The target is a CoA-binding protein from a Betaproteobacteria bacterium: MRTPTQMPTQLRLVPGQRIAVVGLSAKPDRPSYDVSRAMQRFGFEIVPVNPNFAGDDILGVRCVASVMDIVGAVDIVDCFRKSMDMPSVAREVVRMSPLPQVLWMQLGVASAEAREIAQATGIAVVEDQCIKIAYMNQQ

The starting design is an 87-residue minibinder: MSEIERLLEELIRELERAERLLERGLRNFRREYREAVRRGDRRRAREILDDFFDLLEEMVRYSRGLVRLLAAMIRRQEEEERRRRRQ

Predicted starting complex, target first:
């Protein structure tokens, strides 16, 4: 059964999709790390994005400073940044080529401005939801 | 096992995981902060304290989200039961 709120009707989380995780911490005691590791174990490809850890390996993958530094297409941009940072992130996301299918703001992350920026380009937006829980509910 | 029972069990596991993450973070904070203070490294100690507050804020947001999801699932289960009884 689908998550009852904020899930776009055309969004399906499918193993093999590539997820850019913005604000992914290298510290194992963070929800960002724990959730991303779970998604990787489910078969999703994780690309860590965090200027504080750029150049380090997180979950076995080289972390980049910005979504603009990612090589290749990204299906999902998954965000663990503070809500106040989300408009800046959204402005970067709308410059990606090709555009991702969805901008996903994790639990406790929501920004009307970021949502408006992303939606203007046709990117679906999820706010205040855990991608791991959404995937498990989809099963 | 019913769909609701499976989802509830998964949520309980996620809450238990969140507790373990917080406990690990508290231990790491305590250790690193004490070492920074022992060395007199005030800048490092401030960085560690700021990082600890970020952890706490992240955990509170995450945990609130889990509780909201539980409440929504329980309300859904109650609505389905009421509909079945009326049919």
């Amino acid at each position: 059964m689908r998550t009852p709120t904020q899930m776009p009707t055309q969004l399906r989380l499918v193993p093999g999709q590539r997820i850019a995780v913005v604000g992914l911490s290298a510290k194992p005691d963070r929800p960002s790390y724990d959730v991303s590791r779970a998604m990787q174990r489910f078969g999703f490809e994780i690309v860590p994005v965090n200027p504080n850890f750029a150049g380090d390996d997180i979950l076995g993958v080289r972390c980049v400073a910005s979504v603009m530094d990612i090589v290749g297409a990204v299906d999902i941009v998954d965000c663990f940044r503070k809500s106040m940072d989300m408009p800046s992130v959204a402005r970067e996301v709308v410059r990606m080529s090709p555009l991702p299918q969805v901008l996903w703001m994790q639990l406790g992350v929501a920004s009307a401005e970021a949502r408006e920026i992303a939606q203007a380009t046709g990117i679906a937006v999820v706010e205040d939801q855990c991608i791991k829980i959404a995937y498990m509910n989809q099963q | 096992m019913s769909e609701i029972e499976r989802l509830l069990e998964e949520l309980i596991r996620e809450l238990e995981r969140a507790e373990r993450l917080l406990e690990r973070g508290l231990r790491n904070f305590r250790r690193e902060y004490r070492e920074a203070v022992r060395r007199g490294d005030r800048r490092r100690a401030r960085e560690i304290l700021d990082d600890f507050f970020d952890l706490l804020e992240e955990m509170v947001r995450y945990s609130r989200g889990l509780v909201r999801l539980l409440a929504a699932m329980i309300r859904r289960q109650e609505e389905e039961e009421r509909r079945r009884r009326r049919q």

The binder's two helices lie across a site comprising the target's charged stretch from Lys27 to Arg37, a loop bearing Leu107, and the segment from Asp128 to Asn137. All structures and effects here are computed, and none is measured.

What does Val60→Pro do in the binder's second helix, where valine has no lasting target contact? It is predicted to be advantageous and becomes the current lead. Proline makes no lasting contact either. Binder Glu10 gains a hydrogen bond to target Asn137, while binder Glu58 loses one to the target's Ser32 backbone. Proline often bends helices, so the benefit may be indirect.

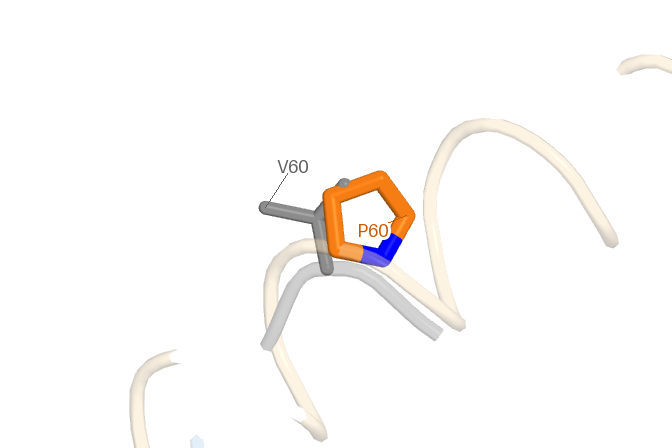
Val60→Pro, with the old side chain gray and the new orange; target residues, blue elsewhere, are too distant to appear. These views use one predicted model apiece and draw its polar contacts as dashes; the text follows the consensus of the predictions, so the two can differ.

How does Leu21→Arg fare in the first helix, where leucine rests against target Asp29 and Asp34? The variant is predicted to bind much more weakly. It has no reliable modelled placement, so contacts cannot explain why arginine fares poorly beside two acids.

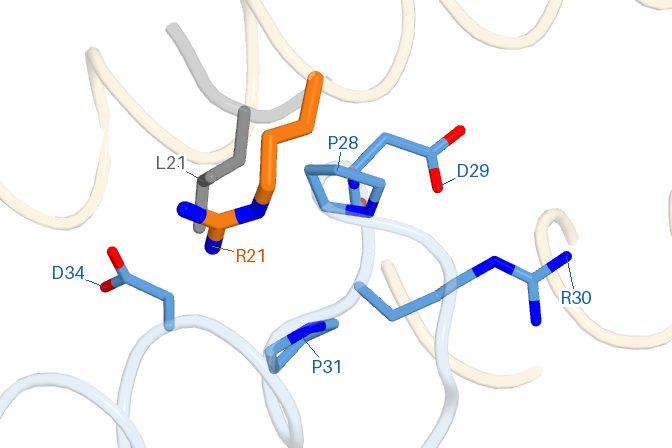
Leu21→Arg beside target Asp29 and Asp34.

What about Arg17→Asn/Leu21→Arg, replacing two residues that both touch target Asp34? This is predicted to be severely damaging. Binder Arg21 meets target Asp29 and forms a salt bridge with Asp34, but Asn17 holds no contact, and binder Arg24 and Asn28 let go of target Asp29. The new charge pair apparently cannot offset the surrounding losses.

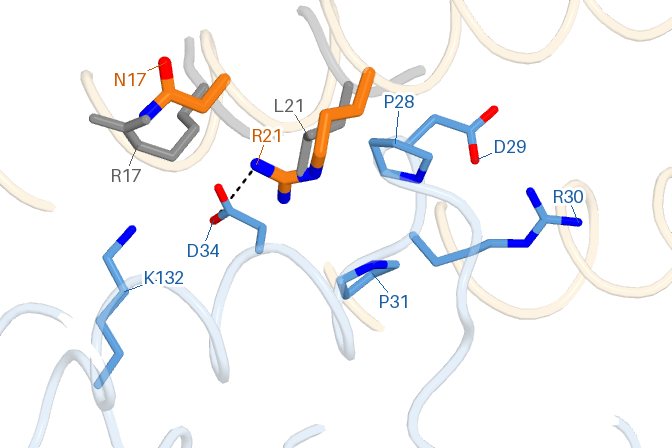
Arg17→Asn/Leu21→Arg with target Asp29, Asp34 and Lys132.

What follows from Leu55→Phe/Met73→Leu, at second-helix positions touching target Arg30 and Asn137, respectively? The design is predicted to bind more tightly, and both replacements join Pro60 in the current lead. Each keeps its partner. An aromatic face may suit arginine's flat charged group, and leucine is less flexible than methionine, but the trial isolates neither effect.

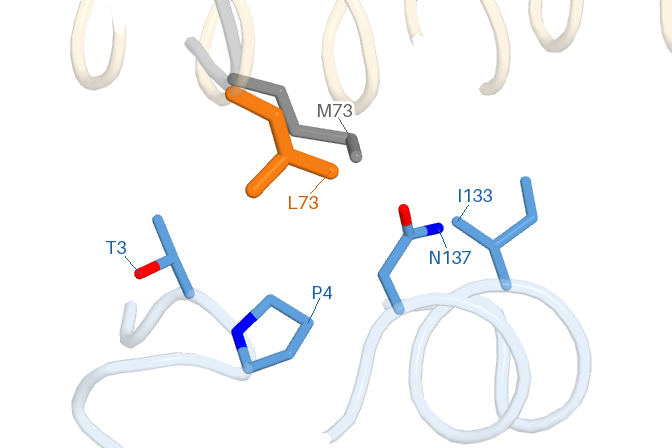
Met73→Leu near target Ile133 and Asn137.

Binder Arg68 forms a salt bridge with target Asp128, and Leu73 lies against target Asn137, so what does Arg68→His/Leu73→His do? It is predicted to be highly damaging. The histidines only graze those partners, and binder Arg6 and Glu10 lose their hydrogen bonds to target Asn137. Shorter and mostly neutral, histidine is probably a poor substitute for arginine, though either replacement could be responsible.

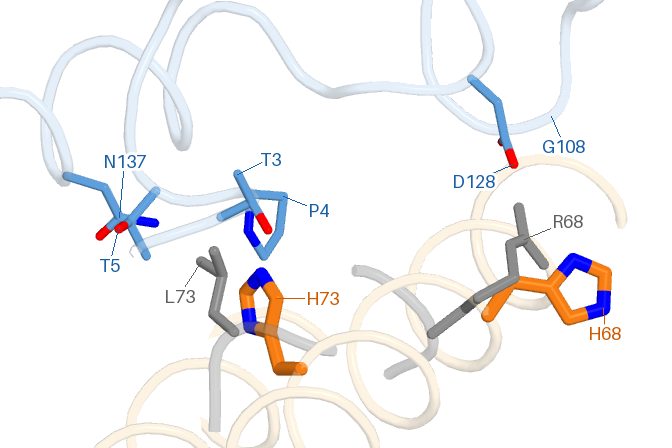
Arg68→His/Leu73→His with target Asp128 and Asn137.

What happens when Phe55→Tyr adds a hydroxyl to the ring against target Arg30? The variant is predicted to bind far more weakly. Tyrosine still touches that arginine, so the contacts give no clear reason. Since leucine and phenylalanine both serve here, the position may prefer a fully nonpolar side chain.

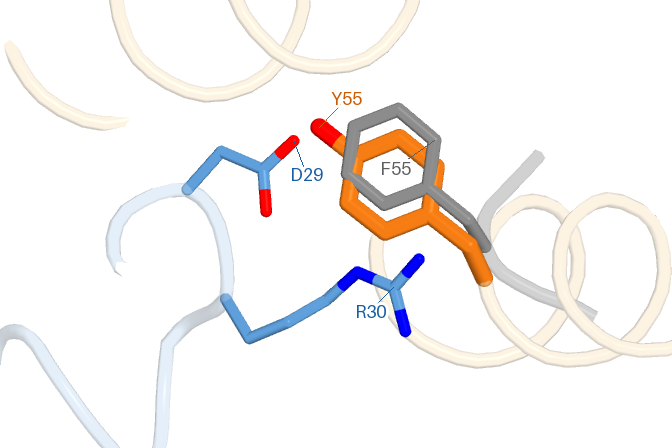
Phe55→Tyr beside target Asp29 and Arg30.

How does Asp51→Met fare, given the aspartate's salt bridges from the second helix to target Lys27 and Arg30? The replacement is predicted to be severely damaging, and the binder's placement becomes uncertain. The likely cause is that neutral methionine cannot pair with these positive charges.

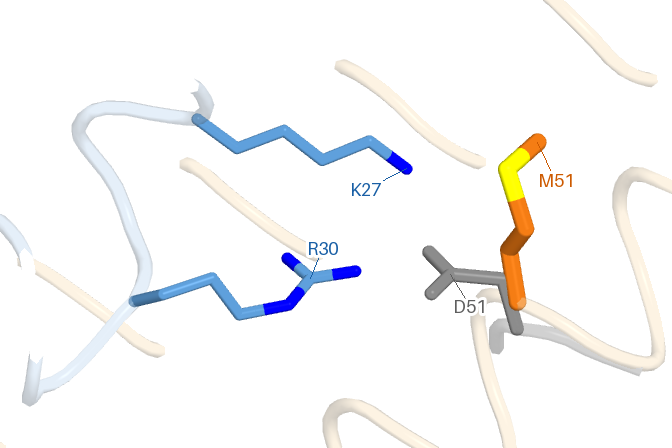
Asp51→Met laid onto the earlier pose, with target Lys27 and Arg30.

What comes of Leu21→Tyr/Glu58→Val, where leucine meets target Asp29 and Asp34 and glutamate meets target Pro31? This design is predicted to bind much more weakly. The binder shifts, bringing Tyr21 against target Asp29, Arg30 and Pro31 and Val58 against target Leu107, while hydrogen bonds to target Asn137 disappear. The bulky ring may force the move, but its role is not isolated.

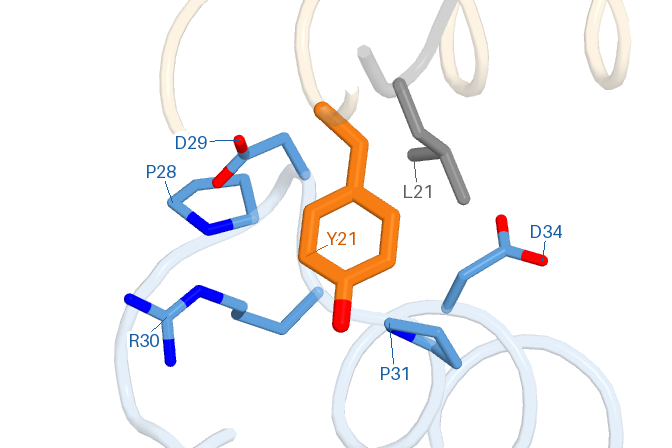
Leu21→Tyr with target Asp29, Arg30, Pro31 and Asp34.

What is the effect of Glu58→Ala/Leu66→Ile, at positions resting on target Pro31 and Leu107, respectively? The pair is predicted to be damaging. Alanine loses contact, isoleucine only brushes target Leu107 and Ile133, and binder Leu69 leaves target Leu107. Shortening one side chain and moving the other's branch probably loosens the packing.

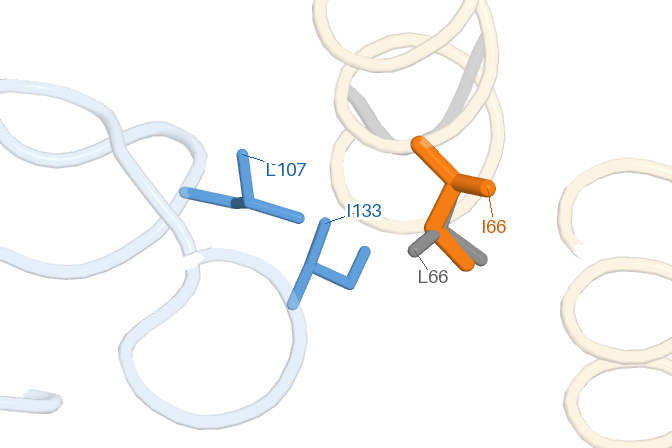
Leu66→Ile near target Leu107 and Ile133.

How does Phe55→Tyr/Pro60→Val turn out, changing the ring on target Arg30 and a proline with no steady partner? It is predicted to be strongly damaging. Tyrosine touches target Asp29 and Arg30, valine finds no partner, and the binder shifts, losing hydrogen bonds to target Asn137. Tyrosine thus appears unsuitable with or without the proline.

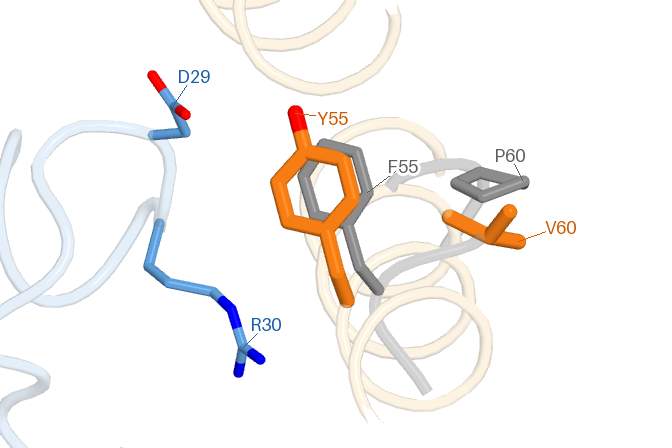
Phe55→Tyr/Pro60→Val with target Asp29 and Arg30.

Binder Glu10 touches target Met136 and hydrogen-bonds to target Asn137, which binder Leu73 also meets, so what does Glu10→Asp/Leu73→Phe do? The variant is predicted to bind more weakly. Aspartate scarcely reaches the asparagine and phenylalanine keeps no steady contact, although the first helix gains packing elsewhere. Reach at position 10 and shape at 73 may both matter.

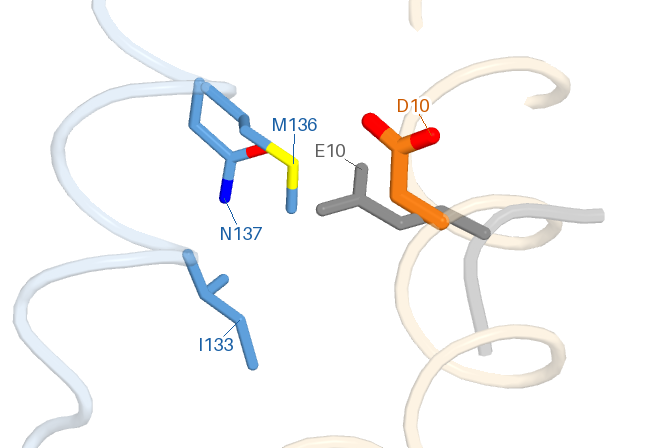
Glu10→Asp beside target Ile133, Met136 and Asn137.

What about Arg76→Tyr, farther along the second helix, where arginine merely grazes target Gln6? This is predicted to be damaging. Tyrosine settles against target Thr3 and Pro4, but binder Arg6 and Glu10 lose their hydrogen bonds to target Asn137. The added packing seems a poor trade.

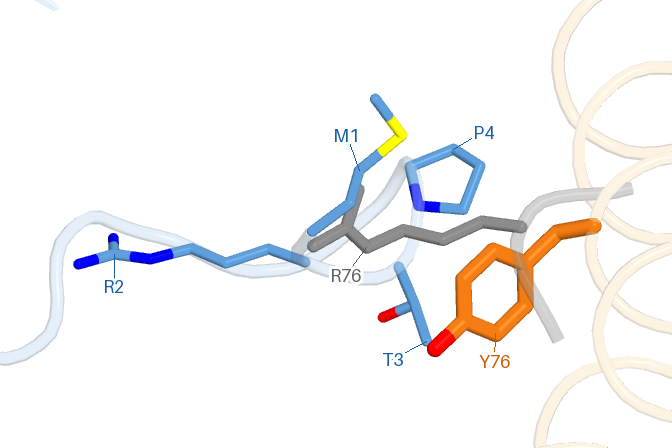
Arg76→Tyr near target Thr3 and Pro4, with the old binder laid onto the new pose.

What follows from Glu58→Ala/Leu69→Ala, where glutamate touches target Pro31 and leucine spans target Leu107 and Ile133? The design is predicted to bind more weakly. Neither alanine maintains contact, and a new salt bridge from binder Glu32 to target Lys27 apparently cannot make up for the lost packing.

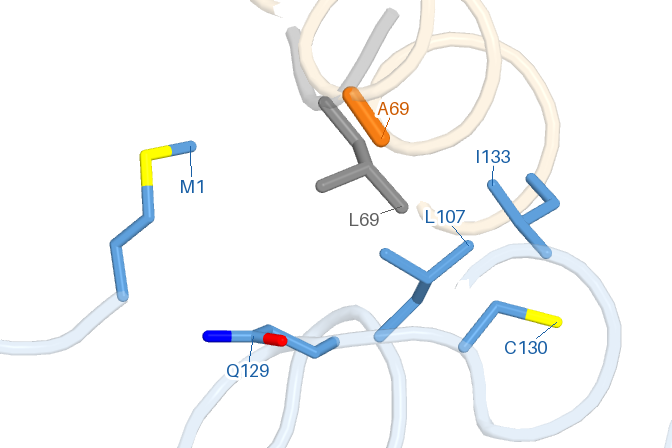
Leu69→Ala with target Leu107, Cys130 and Ile133.

How does Glu10→Gln/Leu21→Met fare, with glutamate facing target Met136 and Asn137 and leucine facing target Asp29 and Asp34? It is predicted to be tolerated, with essentially no change, and the current lead stays. Glutamine leaves target Met136 but keeps the hydrogen bond, while binder Met21 touches both aspartates. This suggests that position 10 needs reach more than charge, and that 21 accepts another medium-sized nonpolar residue.

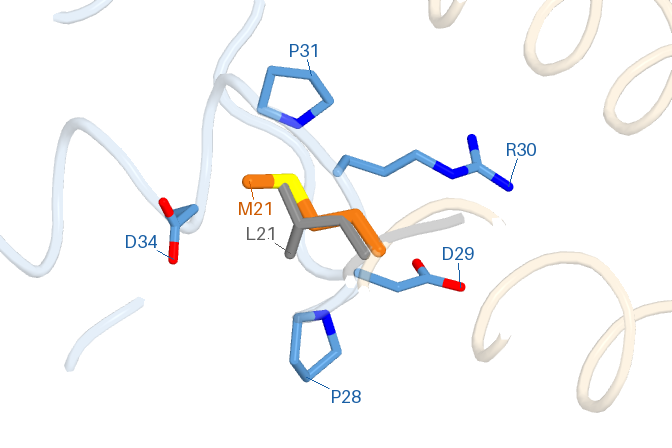
Leu21→Met beside target Asp29 and Asp34.

What comes of Arg17→Val/Leu21→Tyr, where arginine forms a salt bridge with target Asp34, near the target's positive Arg37 and Lys132, and leucine touches target Asp29 and Asp34? The variant is predicted to bind far more weakly. Its placement is too uncertain to assign contacts. Losing the salt bridge and crowding position 21 are both plausible causes.

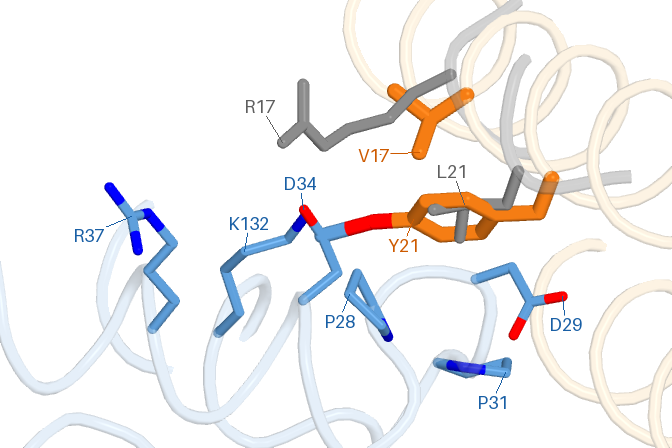
Arg17→Val/Leu21→Tyr with target Asp29, Asp34, Arg37 and Lys132.

What does Leu69→Gln/Leu70→Tyr do, when both leucines touch target Ile133 and the first also meets target Leu107? The pair is predicted to be advantageous and enters the current lead. Binder Gln69 lies against target Gln129, Cys130 and Ile133 and hydrogen-bonds to the Cys130 backbone, while Tyr70 stays on target Ile133. An amide that both packs and bonds may explain the gain, though tyrosine could contribute.

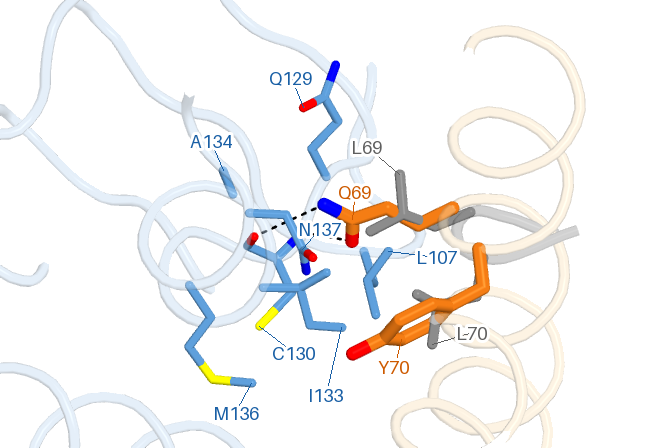
Leu69→Gln/Leu70→Tyr with target Leu107, Gln129, Cys130 and Ile133.

The best design overall carries Leu55→Phe/Val60→Pro/Leu69→Gln/Leu70→Tyr/Met73→Leu and is predicted to bind far more tightly than the start, with a confidently modelled interface: MSEIERLLEELIRELERAERLLERGLRNFRREYREAVRRGDRRRAREILDDFFDFLEEMPRYSRGLVRQYAALIRRQEEEERRRRRQ

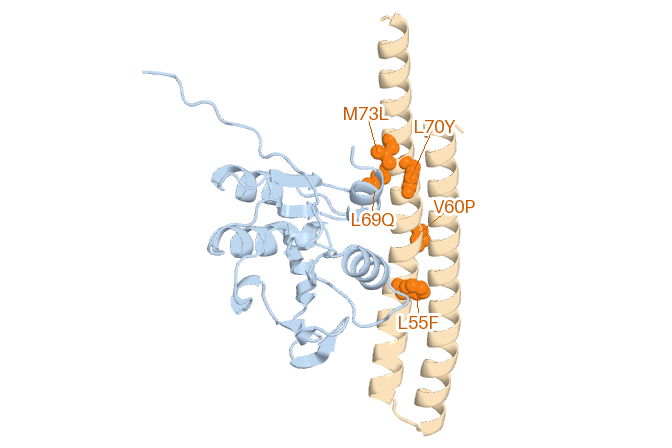
The final complex, with the target pale blue, the binder pale orange and the side chains that differ from the start as orange spheres.

Along the target's charged stretch, the predictions favor a binder with an acid at 51 for target Lys27 and Arg30, phenylalanine at 55 against Arg30, arginine at 17 for Asp34, and leucine or methionine at 21. In the middle, binder Glu58, Met59, Tyr62 and Leu66 cover target Pro31 and Leu107, with binder Pro60 apparently helping indirectly. At the other end, they favor arginine at 68 for target Asp128, glutamine and tyrosine together at 69 and 70 by target Ile133, and glutamate or glutamine at 10 with leucine at 73 by target Asn137.

The predictions argue most directly against arginine at 21, methionine at 51, and tyrosine at 55 or 76. Paired replacements also caution against tyrosine at 21, isoleucine at 66, rings at 73, and shorter side chains at 10, 17, 58, 68 and 69.